# Mutating a minibinder against a tick MADF domain-containing protein

The target was a MADF domain-containing protein from Ixodidae.

Target sequence: MEAFLETVRGYPCLYDKSNIDFKDKDLRAIRWHMIGQQFGMTGEQAAGKFKNFRDRWLKVALEKKKAYKSGAPGKEGKAKSEWTYYYILDSFLRKTPYYAEK

Starting binder sequence: SLEDLQKKVKNLRDSFGTQFTKSEANRARIAKAEAGSKDEEAKKLYREAHKLSKELLKASYNFLMSAEKAVAELAAQ

This is the structural model for those sequences.
Amino acid sequence: MEAFLETVRGYPCLYDKSNIDFKDKDLRAIRWHMIGQQFGMTGEQAAGKFKNFRDRWLKVALEKKKAYKSGAPGKEGKAKSEWTYYYILDSFLRKTPYYAEK
Amino acid sequence: SLEDLQKKVKNLRDSFGTQFTKSEANRARIAKAEAGSKDEEAKKLYREAHKLSKELLKASYNFLMSAEKAVAELAAQ
Repeated sequence: MEAFLETVRGYPCLYDKSNIDFKDKDLRAIRWHMIGQQFGMTGEQAAGKFKNFRDRWLKVALEKKKAYKSGAPGKEGKAKSEWTYYYILDSFLRKTPYYAEK
Repeated sequence: SLEDLQKKVKNLRDSFGTQFTKSEANRARIAKAEAGSKDEEAKKLYREAHKLSKELLKASYNFLMSAEKAVAELAAQ
């Protein structure tokens, strides 16, 4: 599963809303299909799998941010620190518009 | 030979992956150049280059899919 996430990292059009091809459904579908073949699934399955990981990462990241701002002792700041894939996804998703604070 | 054709199609697929990434980077540079240009004829050419880059990439993918299908059908005989 780490290899799958590392492969997706290499193609910003799949997750970075600022990427030139992010809005091009045909080009993104082509990339998802190529990734899916590498990992024995369809392009749609690969896209759905990544969406689940990205959504989970965002939820954990926001929970960590809220706990940090509160400064309160307890479990809030540690709620999802043990999720295996958090830090892999955080290494490339934190810089995207999904997470950016305005 | 069939084995040789299968290897060539595999190499073509790997090459297409590289082409896809380079094409994205090139289109990003073209879009930036268009946005920074004050010459309307140059802007028109940048827009056409961007469009052509996308169309060529999609055509290359369709060729790859056709080649893979043809080799797979031959292997099944």

All structures and outcomes here were computed, and none was tested at the bench.

## 1. R13I

All told, the R13I mutant was predicted to bind about as well as the starting design, which remained the incumbent. R13, on the binder's first helix, had hydrogen-bonded to target Q37. The mutant could not be placed reliably, so why it tolerated the change was unclear.

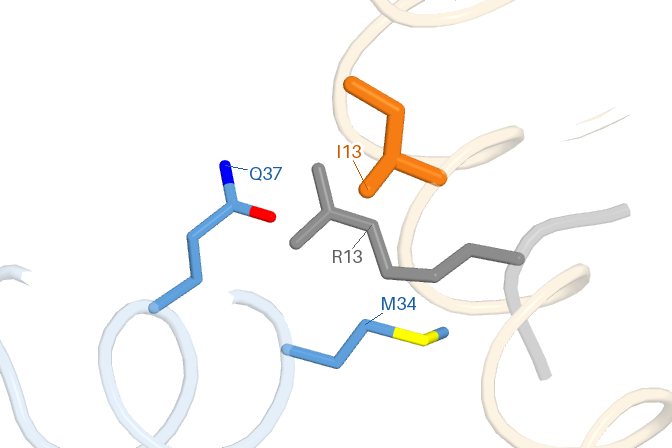
R13I beside target M34 and Q37, with the old side chain gray, the new one orange and target residues blue. Only one of the repeated predictions is pictured each time, with dashes for its possible hydrogen bonds; the text follows the consensus of the predictions, so the two can differ.

## 2. Y61K

As modelled, Y61K left the binder about as sticky as before, and it was not kept. Tyrosine and lysine both rested against target I30 from the binder's second helix, while binder E68 gained a hydrogen bond to target H33. Lysine's long hydrocarbon stem may have stood in for the ring.

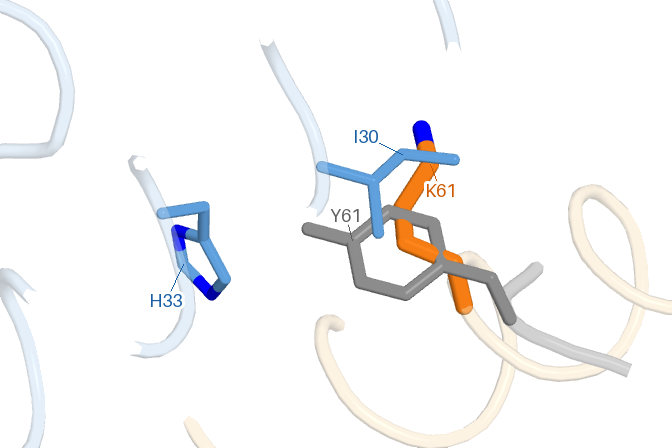
Y61K beside target I30 and H33.

## 3. R13Y

In simulations of the complex, the R13Y mutant was predicted to bind less favorably than the incumbent. A rigid ring might struggle to reproduce arginine's hydrogen bond to target Q37, but the mutant's placement was too uncertain to confirm this.

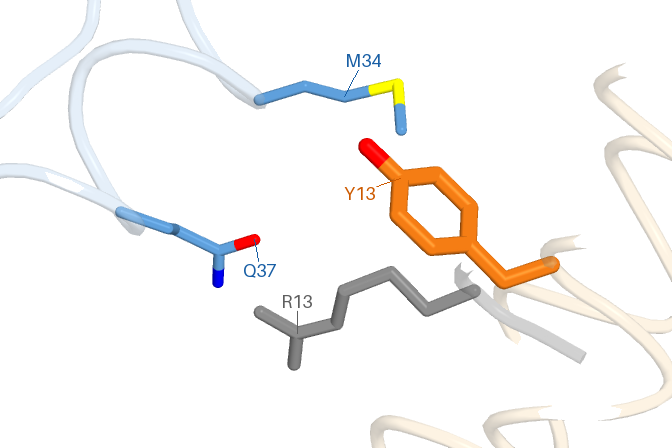
R13Y laid onto the incumbent's pose, with target M34 and Q37.

## 4. F16P

The predicted binding call for F16P was a loss. Binder F16 had lain against the hydrophobic target residues I30 and M34. No dependable pose emerged for the mutant, but proline offers less nonpolar surface and lacks a backbone amide hydrogen, so it may have both shrunk the contact and disturbed the first helix.

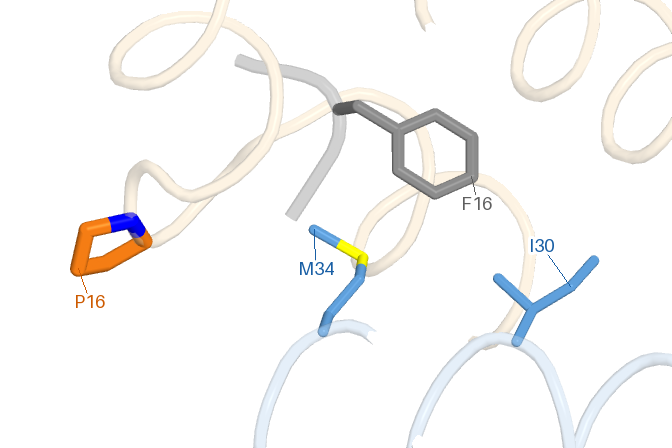
F16P laid onto the incumbent's pose, with target I30 and M34.

## 5. H50I

Overall, the H50I mutant was predicted to bind more strongly, and it became the incumbent. H50, on the binder's second helix, had only grazed target I20, and isoleucine made no consistent target contact in this model. Elsewhere, binder E24 gained a hydrogen bond to target N19. A nonpolar residue may suit the surroundings of target I20, though the local contacts did not explain the gain.

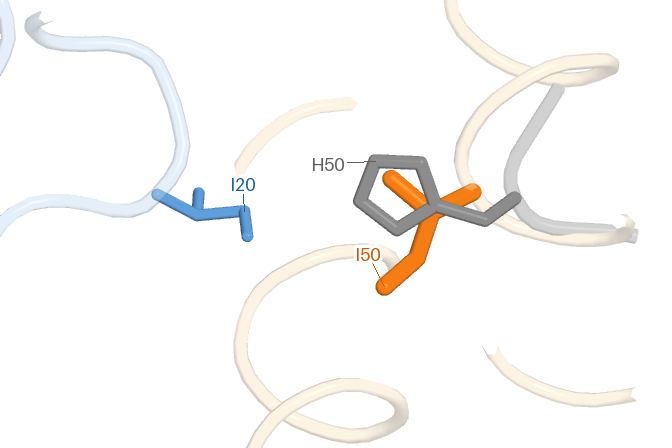
H50I beside target I20.

## 6. F20L

As modelled, F20L made the binder stickier, and it joined H50I in the incumbent. Binder F20 had touched target L27, I30 and R31, and leucine kept the contacts with I30 and R31. One helical turn away, binder E24 formed a salt bridge with target R31, giving up its hydrogen bond to target N19 and its proximity to the negatively charged target D21. The smaller side chain may have let the glutamate exchange a repulsion for an attraction.

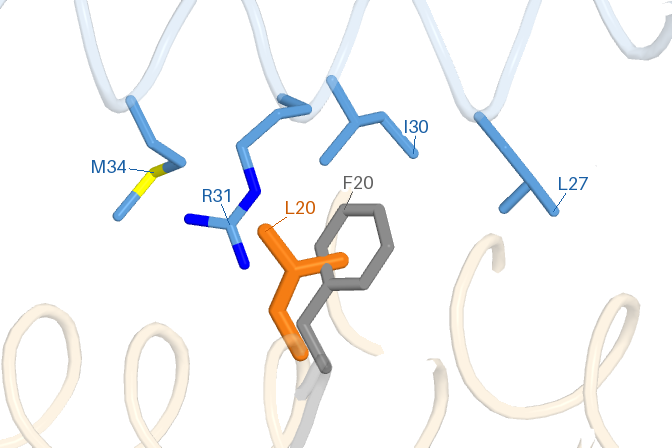
F20L among target L27, I30, R31 and M34.

## 7. F16L

In complex with the target, the F16L mutant was predicted to bind less favorably than the incumbent. Leucine did not sustain the ring's contacts with target I30 and M34. Binder L20 also lost touch with target R31, as did binder K54 and L57 with target L27, and binder E24 again approached the like charge of target D21. New contacts, from binder R13 to target H33 and a salt bridge from binder K54 to target D21, apparently did not compensate. The substitution that had helped at position 20 seemed to remove needed bulk here.

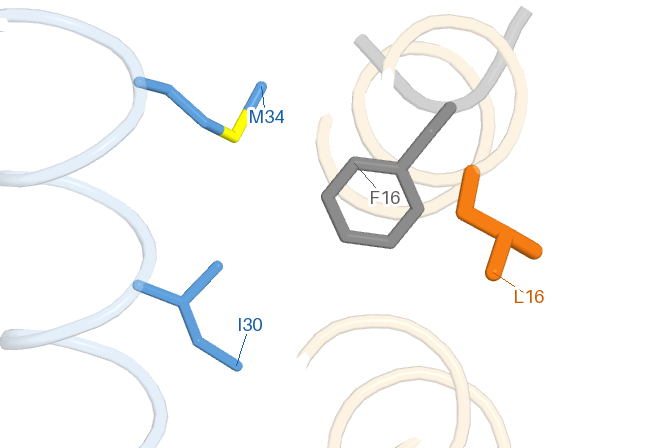
F16L beside target I30 and M34.

## 8. R13K

The computed verdict on R13K was essentially no change in binding, so arginine stayed. Lysine preserved the hydrogen bond to target Q37, though not the additional packing that arginine had against it in the incumbent. A long, positively charged hydrogen-bond donor appeared to be enough.

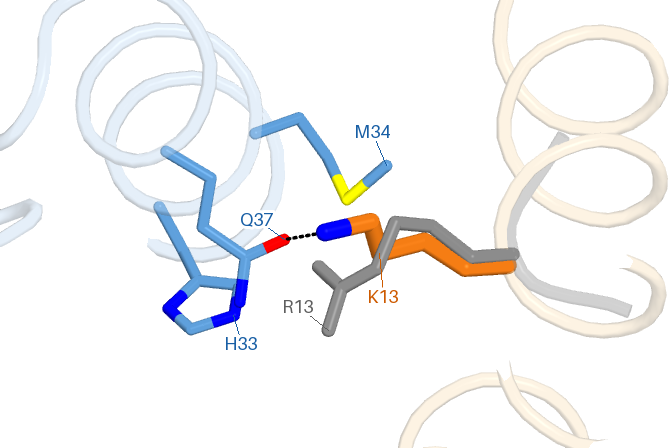
R13K beside target H33, M34 and Q37.

## 9. K54H

All told, the K54H mutant was predicted to bind far more weakly. Binder K54 had formed a salt bridge with target D24 while leaning on target L27. Histidine is shorter and mostly uncharged at neutral pH, so it probably could not do both jobs, although the mutant gave no trustworthy pose to inspect.

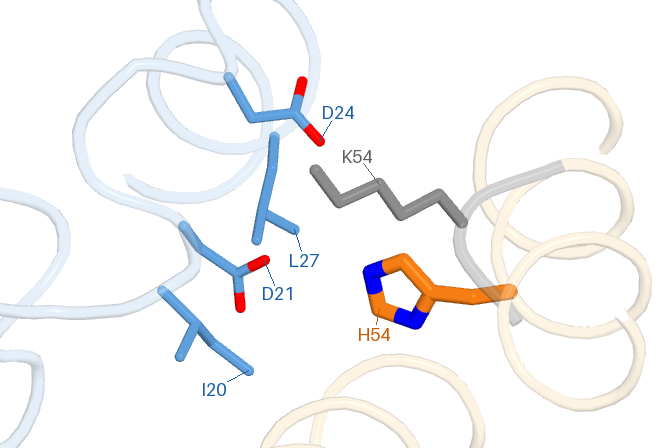
K54H among target I20, D21, D24 and L27.

## 10. R27N

By prediction, R27N rendered the binder much less sticky. Binder R27 had made a salt bridge with D21, in a target loop. The mutant's position on the target was uncertain, but short, neutral asparagine cannot supply that charge pairing, a likely reason for the drop.

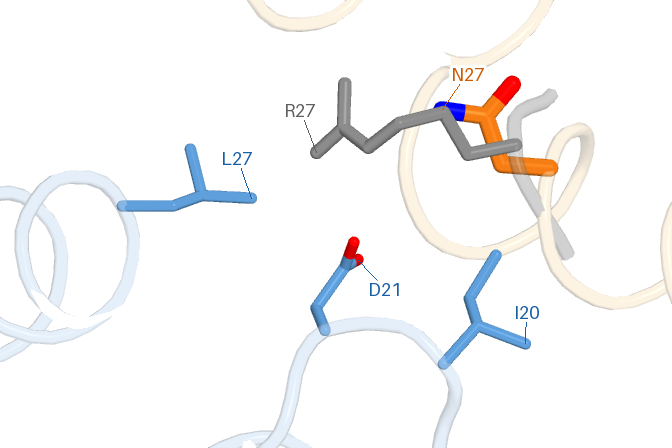
R27N beside target I20, D21 and L27.

## 11. E68H

In simulations, the E68H mutant was predicted to bind far less favorably than the incumbent. Binder E68 had merely brushed target Q37, and the mutant could not be positioned with confidence. So faint a contact did not explain so large a loss.

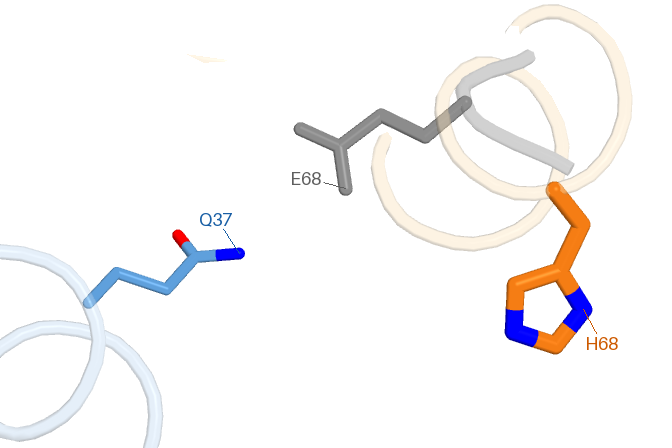
E68H laid onto the incumbent's pose, with target Q37.

## 12. Y61H

The predicted binding call for Y61H was a large loss. In the incumbent, binder Y61 lay against target I30 and H33, whereas the mutant had no reliable arrangement. Since lysine had been tolerated in the starting design, reach and nonpolar surface may have mattered more than having a ring. The two mutations were made in different backgrounds, however, which limited the comparison.

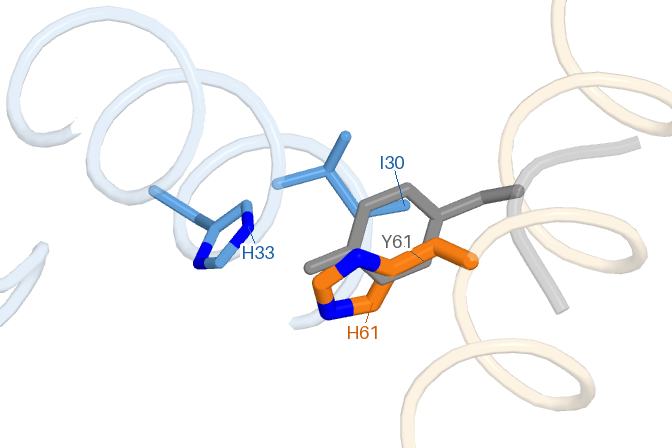
Y61H beside target I30 and H33.

## 13. R13I

Made this time alongside H50I and F20L, R13I was predicted to weaken binding greatly. Binder R13 had both hydrogen-bonded to target Q37 and nestled against it. Isoleucine's side chain cannot make that bond, though the mutant's pose was again unresolved. The same mutation had been neutral in the starting design, perhaps because that less favorable interface had less to lose.

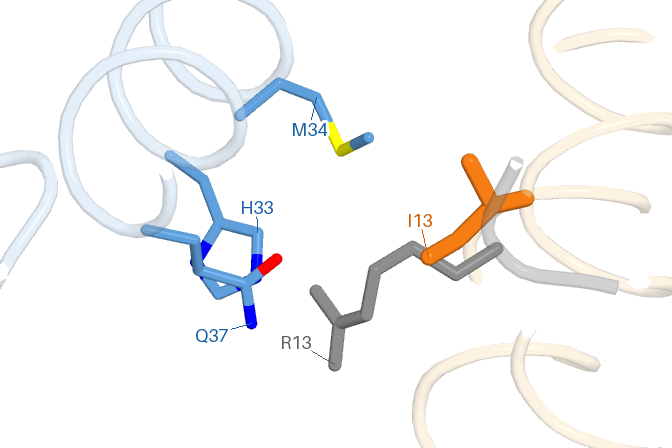
R13I laid onto the incumbent's pose, with target H33, M34 and Q37.

## 14. R27L

As modelled, R27L made the binder far less sticky. The salt bridge to target D21 disappeared, and the new leucine only skimmed target I20, D21 and L27. With both a polar and a greasy neutral replacement faring badly, arginine's charge and length seemed to be what this position needed.

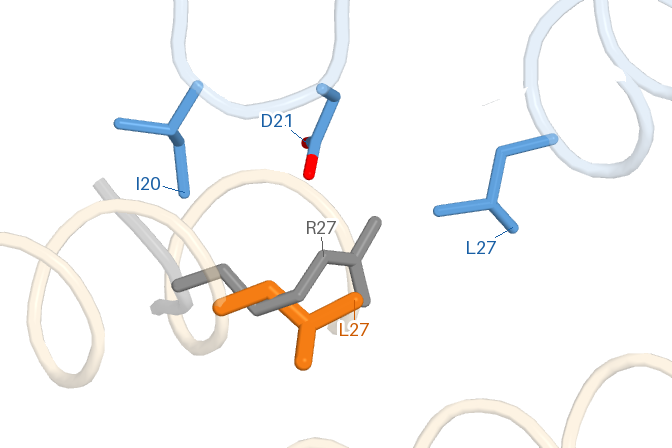
R27L beside target I20, D21 and L27.

## 15. K58V

In the simulated complex, the K58V mutant was predicted to bind less favorably than the incumbent. Binder K58 had formed salt bridges with target D24 and D26 while lying along target D26 and L27. Valine made only glancing contact with target D26, L27 and I30.

Binder E24 also traded its salt bridge with target R31 for a hydrogen bond to target N19 and an unfavorable approach to target D21. Binder L20 parted from target I30, and binder A31 from target I20, although binder K54 settled against target D24. Removing a positive charge from this acidic patch was probably the main cost.

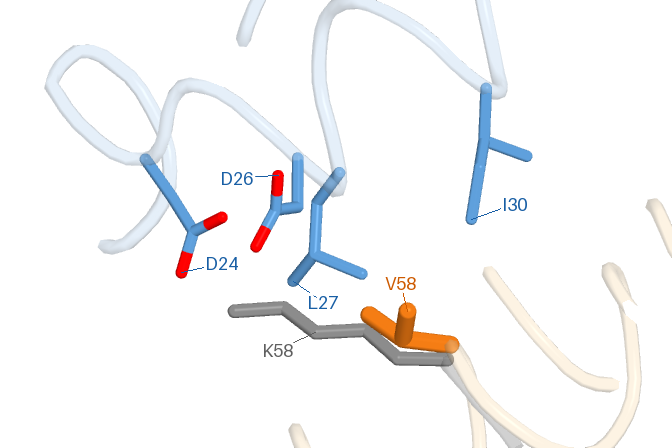
K58V among target D24, D26, L27 and I30.

## 16. I50F

The computed verdict on I50F was a loss of binding. By this stage binder I50 rested against target I20, but phenylalanine found no lasting target contact. Binder F16 came away from target I30 and M34, and binder L20 from target R31. In exchange, binder R13 met target H33, binder L20 met target L27, and the backbone of binder G17 hydrogen-bonded to target R31. The larger ring may have shifted how the whole binder sat.

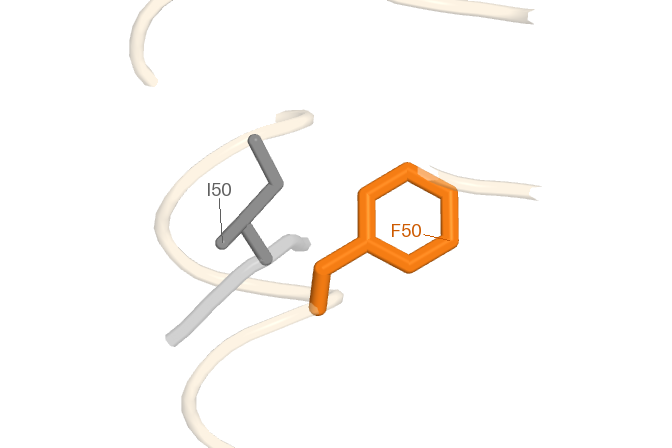
I50F with the old binder laid onto the new pose and no target residue near enough to be drawn.

## 17. L57I

All told, the L57I mutant was predicted to bind more strongly, and it became the incumbent. Binder L57 had pressed against target L27, whereas isoleucine touched it only lightly. The two side chains differ in branching rather than size, and the contacts did not account for the improvement.

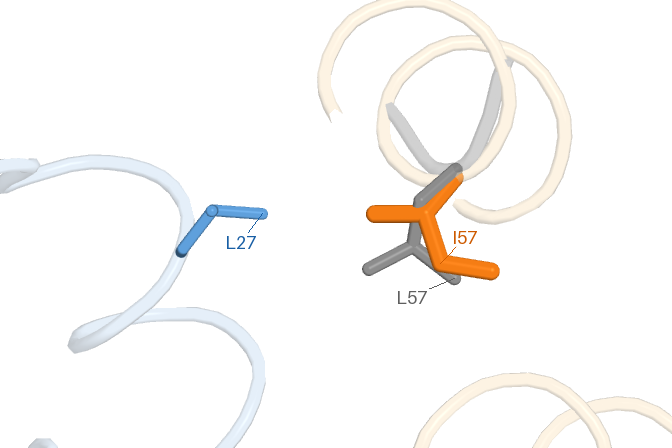
L57I beside target L27.

## The best design and what the predictions favored

The best design carried H50I, F20L and L57I. It was predicted to bind far better than the starting design, with a confidently modelled interface.

Final binder sequence: SLEDLQKKVKNLRDSFGTQLTKSEANRARIAKAEAGSKDEEAKKLYREAIKLSKELIKASYNFLMSAEKAVAELAAQ

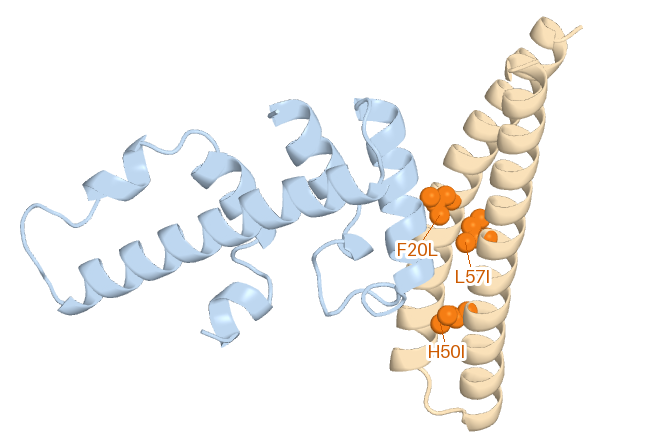
The whole final complex, with the target pale blue, the binder pale orange and the side chains changed by F20L, H50I and L57I as orange spheres.

The predictions favored long, positively charged side chains facing the target's acidic residues: binder R27 opposite target D21, binder K54 opposite target D24, and binder K58 between target D24 and D26. Every shorter, largely neutral replacement tried at these positions lowered predicted binding. Target R31 was met by a salt bridge from binder E24 and a hydrogen bond from binder T21.

Along the target's helix, the models favored nonpolar surface sized to each site. Binder position 16 preferred phenylalanine against target I30 and M34, while position 20 preferred leucine against target I30 and R31. Binder Y61 covered target I30 and H33, with binder M65 also meeting H33. Near target Q37, binder position 13 was best left as arginine or lysine. Isoleucine was favored at binder position 50, beside the target loop residue I20, and for unclear reasons at position 57.

The predictions argued against proline or leucine at binder position 16, phenylalanine at 50, tyrosine or isoleucine at 13, and histidine at 61 or 68. The result at 68 also cautioned against assuming that a residue with little target contact is free to change.